Nanobody binding to a SEC-C domain-containing protein

Target, a SEC-C domain-containing protein: MKEANLCPCGSGKMYAQCCELYHKNYNAPTCETLMRSRYSAFVFGLIDYLYETTHPSHRTKKLKEEITFTCKGLAWTKLEVLETWQGGENDKVGKVSFRASYVQDGHEGLHGEHSRFKRYGKAWMYVDGEVKGE

Starting nanobody: QVQLVQSGGGLVQAGGSLRLSCAASVRNFIFYGMGWYRQAPGKQRELVADILAPGKPDYADSGKGRFTISRDNAKNTVYLQMNRLKPEDTAVYYCHAIRRFLGFTEAWGQGTQVTVSS

Backbone model:
């Protein structure tokens, strides 16, 4: 079975029918969808997508370098979305709790976060988040 | 809670060298930007150098060419090598950790006195 085309976000859909739609059009309709698409963007190294979906108030001069390093430095293996607060199609703010598993140099790691999202214009943007499990 | 434990520093003659160390108590050190700041008496705290993971350094003009920041991700440690020290480098030096794009956390070390005598 050829599963190279499954979306990394864990939706069970093919990438072309899932996160790729948002990677092409920058139009994730909800916080959860944006968060899943950003996870998939980290998996595929889609630097511009990650930059452009970060709220402008958090776009530092070093952001692209940090994103690039993260995409090169580890392999994301699993995403678990745990909970959402607001962030629907008609909302202007939202939060998503998730855990993302990774491997770095043969060692397993886990990144937990309560992430905050806001619209900038019509688009959902990642703002920041509280790191969990440190 | 992120804890940053600094070591090194002390008294040195002008022209001498010192190496500052800062060990971080974190699970995922590679996600942290690390830096060194300093504060001389009567002055504001100022950046000396910072280093992104994966260790692309950036330096303030005051120490450019004399100071080197580096990090050892296996030891969760950042270093500041300070060469050709001048009396103007006398200050308390602070380690700084910050994580901005995979969540947010910021922490400061306790500070280490560096005194450069003429």
């Amino acid at each position: 079975m050829k599963e190279a085309n499954l979306c990394p976000c864990g939706s069970g859909k093919m990438y072309a029918q899932c996160c790729e739609l948002y990677h092409k059009n920058y139009n994730a309709p909800t916080c959860e969808t944006l968060m899943r698409s950003r996870y998939s963007a980290f998996v595929f190294g889609l630097i511009d997508y990650l930059y452009e979906t970060t709220h402008p108030s958090h776009r530092t001069k070093k952001l692209k370098e940090e994103i690039t390093f993260t995409c090169k430095g580890l392999a994301w293996t699993k995403l678990e979305v745990l909970e959402t607060w607001q962030g629907g199609e008609n909302d202007k703010v939202g939060k998503v709790s998730f855990r993302a598993s990774y491997v770095q140099d043969g060692h397993e790691g886990l990144h937990g976060e309560h992430s905050r999202f806001k619209r900038y214009g019509k688009a959902w943007m990642y703002v920041d988040g509280e790191v969990k499990g440190e | 809670q992120v804890q940053l434990v600094q070591s090194g520093g002390g008294l040195v003659q002008a022209g001498g060298s010192l190496r500052l160390s800062c060990a971080a108590s974190v699970r995922n050190f590679i996600f942290y930007g690390m830096g060194w700041y300093r504060q001389a008496p009567g002055k504001q705290r100022e950046l000396v150098a910072d280093i992104l993971a994966p260790g692309k350094p950036d330096y303030a003009d005051s120490g450019k060419g004399r100071f080197t920041i580096s990090r050892d991700n296996a030891k969760n440690t950042v270093y500041l090598q300070m060469n050709r020290l001048k009396p103007e480098d006398t200050a308390v030096y602070y380690c700084h950790a910050i994580r901005r794009f995979l969540g947010f956390t910021e922490a400061w070390g306790q500070g280490t006195q560096v005194t450069v005598s003429s």

Numbering runs sequentially along each chain, rather than by an antibody scheme. The target site comprised a helical face carrying K62, E65, E66, F69 and T70, strands carrying H111, E113, Y126 and G129, and neighboring loops. The binder's CDR2 lay against the helical face, CDR3 bridged helices and strands, and CDR1 reached target Y102, Q104 and E134. All structures and outcomes here are model predictions, so experiments might show otherwise.

1. With Y32H and D58W in the starting design, predicted affinity fell sharply. Binder Y32 had only grazed target E134, whereas D58 had formed a salt bridge with target K62, which tryptophan cannot make. That loss may have mattered, but the edits were not separated and the variant had no reliable pose.

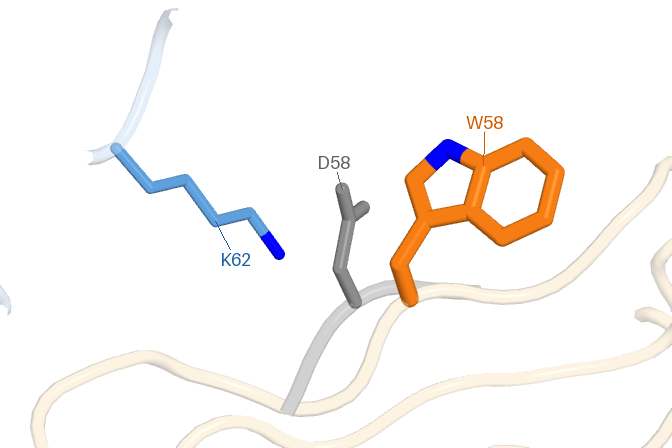
D58W beside target K62, with the old side chain gray, the new one orange and target residues blue. Each close-up shows one of several predicted models, with close polar atoms joined by dashes; the description keeps to bonds found in a majority of the models.

2. Consider I30N in CDR1: relative to the starting design, predicted affinity was lowered. Isoleucine had rested against target Q104. Asparagine could not be placed confidently, though its polar amide plausibly made a poorer packing surface.

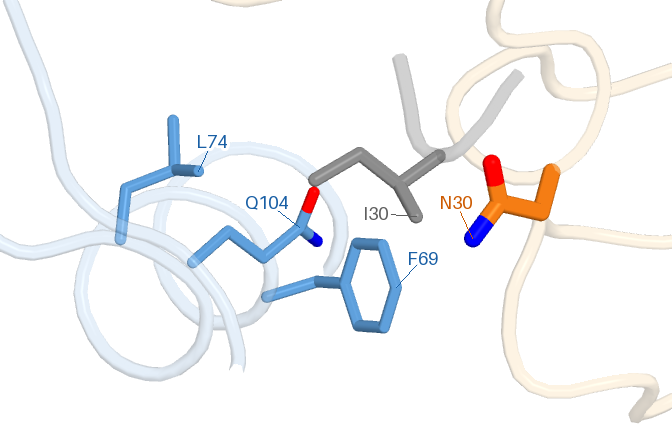
I30N with target F69, L74 and Q104.

3. Following G103K in CDR3, the modelled complex showed severely impaired binding. The glycine backbone had hydrogen-bonded to target E113 and Y126. No dependable pose emerged for lysine, whose side chain may have crowded this close approach or disfavored a bend that glycine allows.

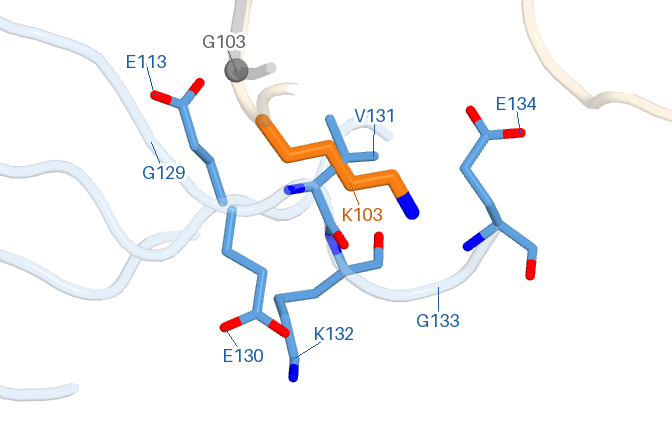
G103K laid onto the earlier pose, with target E113 and G129 through E134.

4. With G33R and F104T, predicted binding improved, and this variant became the current lead. Binder G33 had lacked a steady contact; arginine formed salt bridges with target E65 and E66 and packed against target K62 despite their like charges. Binder T104 kept phenylalanine's backbone hydrogen bond to target G129. The added charge pairing was a plausible cause, although neither edit was tested alone.

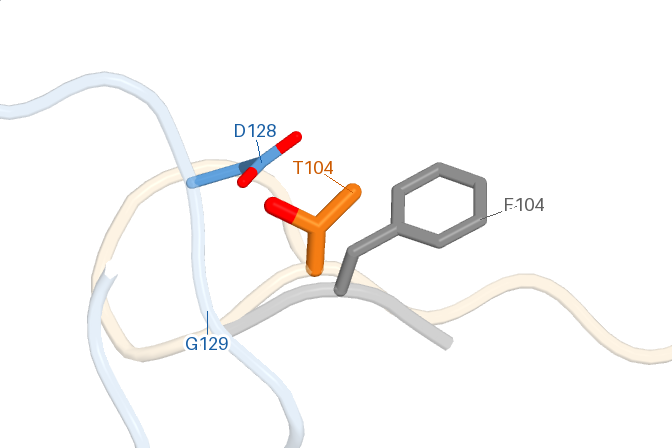
F104T with target D128 and G129.

5. Taken alone, the L102S variant was predicted to bind far less tightly than the current lead. Binder L102 had nestled against target F42, W76 and H111. Small, polar serine probably could not fill this aromatic pocket, though its pose remained uncertain.

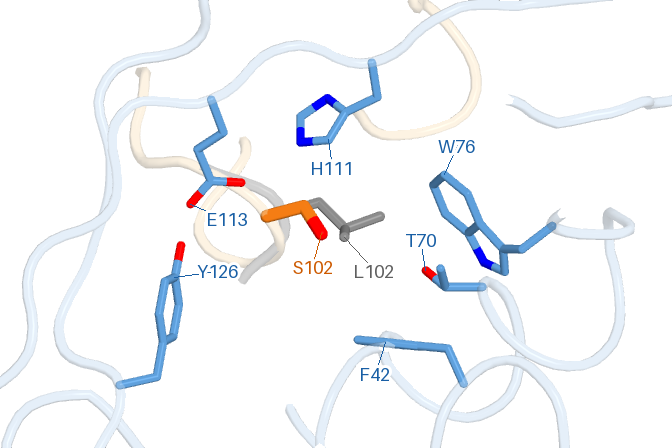
L102S with target F42, W76, H111 and nearby residues.

6. In this model, L102M appeared to leave the binder no better or worse at binding, and it was not kept. Methionine touched the same target residues as leucine: F42, W76 and H111. Beside the serine result, this suggested a need for nonpolar bulk, with some freedom of shape.

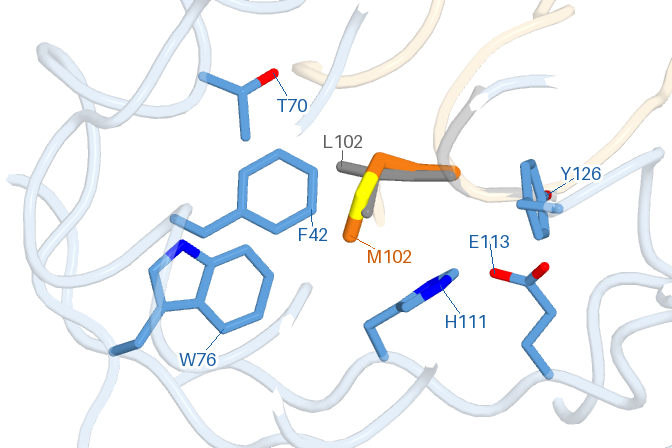
L102M with target F42, W76, H111 and nearby residues.

7. When F101H was introduced, computed affinity increased, giving a new lead. Binder F101 had packed against target F42, L63, E66, I67 and T70, with a backbone hydrogen bond to Y126. Histidine retained the E66 and I67 packing and hydrogen-bonded to T70. A smaller, polar ring perhaps suited these partly polar surroundings, despite the lost contacts.

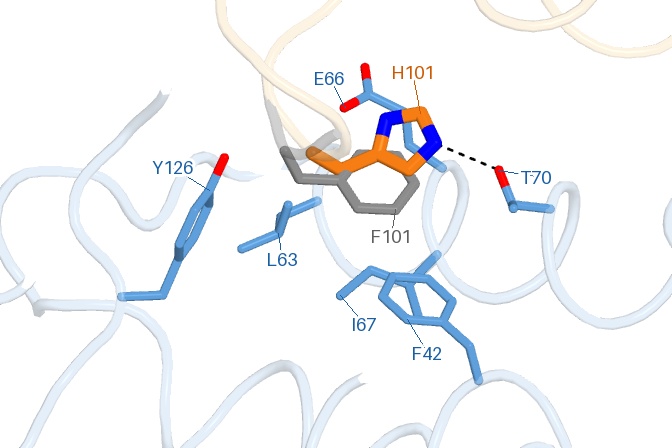
F101H with target F42, L63, E66, I67, T70 and Y126.

8. Consider H101Y with G103Y: predicted affinity dropped far below that of the current lead. The binder adopted a different pose. Its residue 101 left target E66, I67 and T70 for P8 and V43, while residue 103 lost its bonds to target E113 and Y126 and merely brushed A75. The original site probably could not accommodate both large rings.

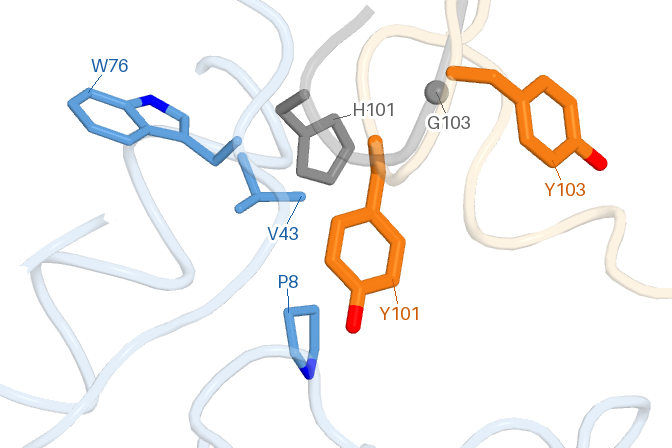
H101Y and G103Y, with the old binder laid onto the new pose, and target P8, V43 and W76.

9. Following I30T and G103I, modelled binding was greatly impaired. Binder I30 had contacted target Q104, and G103 had bonded to target E113 and Y126; the variant could not be positioned reliably. Both positions had already responded poorly to substitution, so either edit could have contributed.

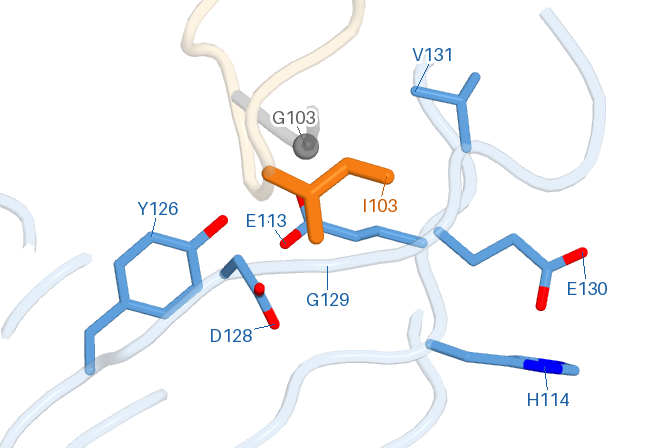
G103I laid onto the earlier pose, with target E113, Y126 and neighboring residues.

10. With N28L and L102M, predicted binding improved, and both were carried forward. Binder residue 28 traded hydrogen bonds to target Y102, E134 and the L110 backbone for packing against Y102 and Q104. Binder M102 kept target T70, W76 and H111, exchanging F42 for L74. The earlier neutral result for L102M pointed toward the new packing at position 28, although that result came from a different lead.

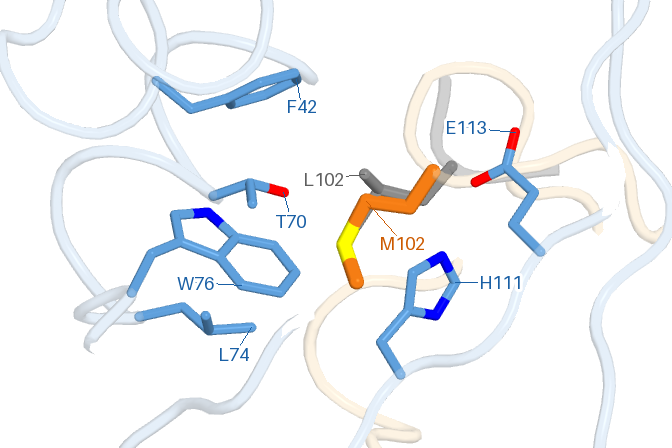
L102M with target F42, T70, L74, W76, H111 and E113.

11. The variant carrying G103D and T104V was predicted to bind far less tightly than the current lead, and its pose was unresolved. Binder G103 had bonded to target E113 and Y126, and T104 to the target G129 backbone. Aspartate might have been repelled by E113, while valine lacked threonine's hydrogen-bonding hydroxyl; their effects could not be separated.

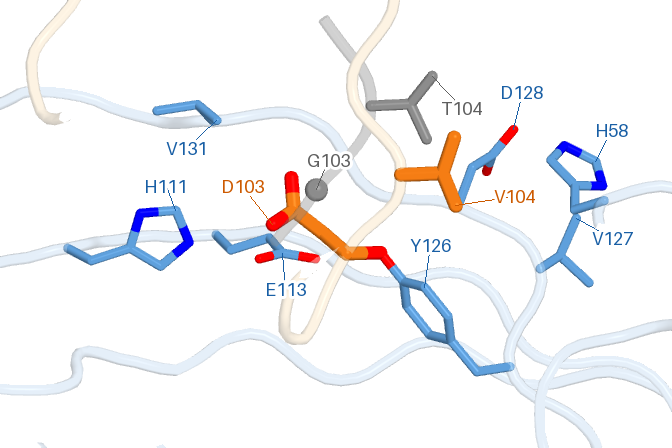
G103D and T104V with target E113, Y126, D128 and nearby residues.

12. In this model, D58E with G103N appeared to leave the binder much worse at binding. Binder E58 preserved the salt bridge to target K62. Binder N103 packed against target E113 and Y126 and hydrogen-bonded to S115, but glycine's backbone bonds were gone, and binder H101 lost target E66 and I67. Making room for a side chain at 103 may have displaced the loop.

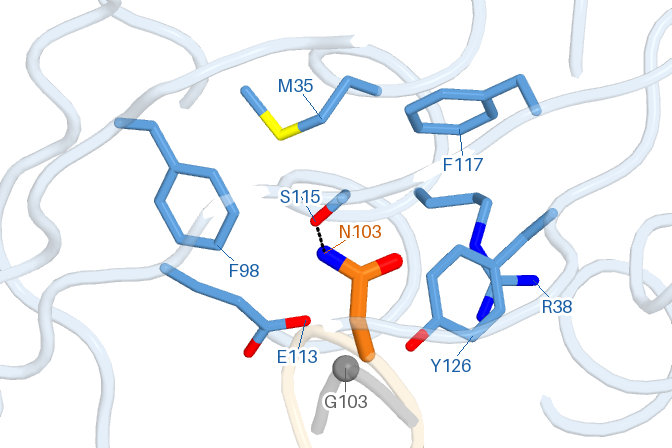
G103N, with the old binder laid onto the new pose, and target E113, S115, Y126 and their neighbors.

13. When I30L and F31L were combined, predicted affinity stayed about level, and neither was retained. Binder residue 30 went from skimming target F69 and Q104 to packing against F69, G73 and L74. Residue 31 gave up those three and Q104, keeping only target T70. Gain and loss may have cancelled.

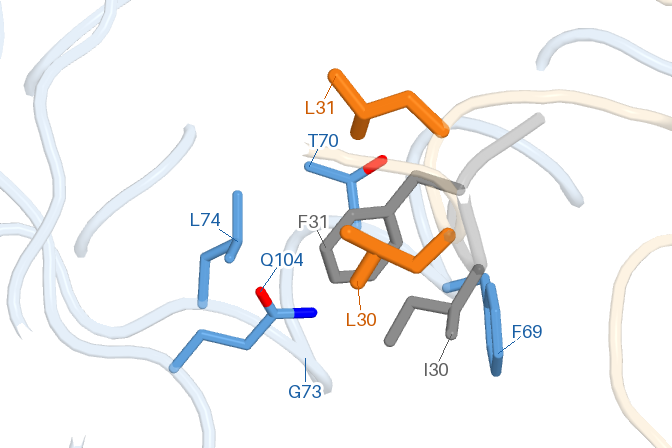
I30L and F31L with target F69, T70, G73, L74 and Q104.

14. Consider P54S in CDR2: predicted affinity was raised, making this the current lead. Proline had no steady target contact in the preceding lead, whereas serine lay against target F69. Binder I30 also settled onto target F69 and T70, although binder R33 lost its salt bridge to target E65. Removing proline's backbone constraint perhaps let the loops fit better.

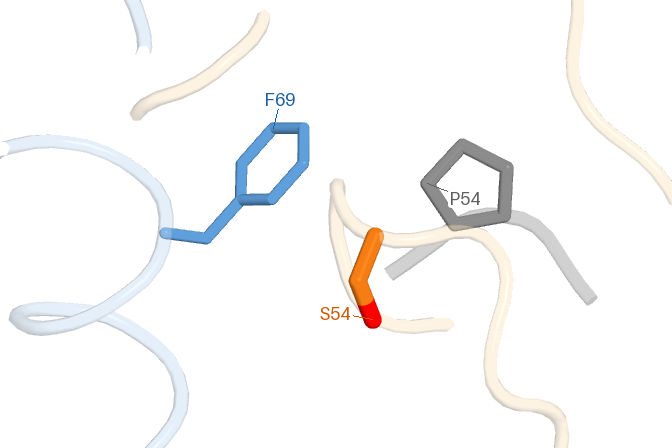
P54S, with the old binder laid onto the new pose, beside target F69.

15. Following L52I and T104I, the modelled complex showed greatly impaired binding. Binder I52 still touched target K62, E65 and E66, though binder R33 no longer packed against K62. Binder I104 kept the backbone bond to target G129 and contact with D128, but lost threonine's side-chain bond to G129 and exchanged Y126 for H58. These modest changes did not fully explain so large a decline.

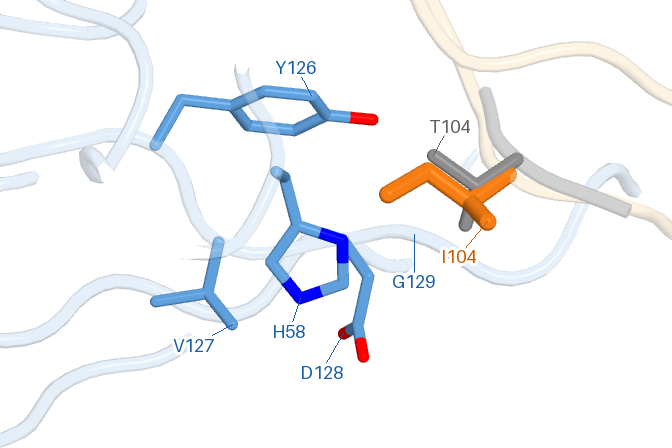
T104I with target H58, Y126, V127, D128 and G129.

The best design was variant 14, carrying N28L, G33R, P54S, F101H, L102M and F104T. It had a confidently modelled interface and was predicted to bind far better than the start.

Final nanobody: QVQLVQSGGGLVQAGGSLRLSCAASVRLFIFYRMGWYRQAPGKQRELVADILASGKPDYADSGKGRFTISRDNAKNTVYLQMNRLKPEDTAVYYCHAIRRHMGTTEAWGQGTQVTVSS

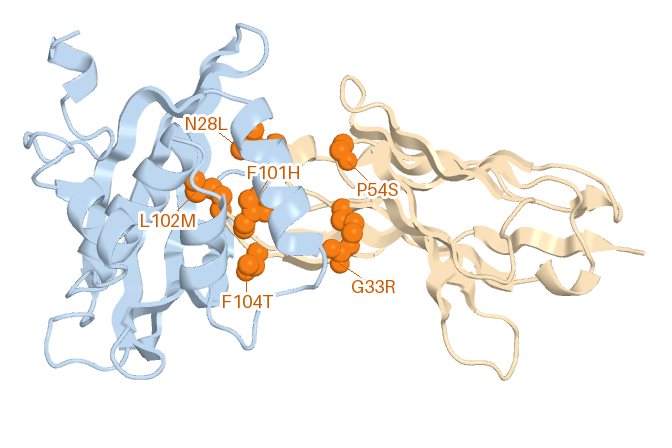
The final complex, target pale blue and binder pale orange, with side chains that differ from the start as orange spheres.

For this target, the predictions favored a closely fitted CDR3: histidine at binder 101 beside target T70, leucine or methionine at 102 in the aromatic pocket, and glycine at 103 against target E113 and Y126. Threonine at 104 bonded to target G129 through both backbone and side chain, although its benefit was never isolated.

Elsewhere, the favored design placed nonpolar side chains at binder 28, 30 and 31 against target Y102 and the patch from F69 to W76, with serine at 54 beside F69. It also paired charges: binder D50 and D58 with target K62, binder R33 with target E66, and binder K56 with target E65. The predictions argued against serine at 102, asparagine at 30, the L52I and T104I combination and, most consistently, replacing G103, since every variant that did so fared far worse.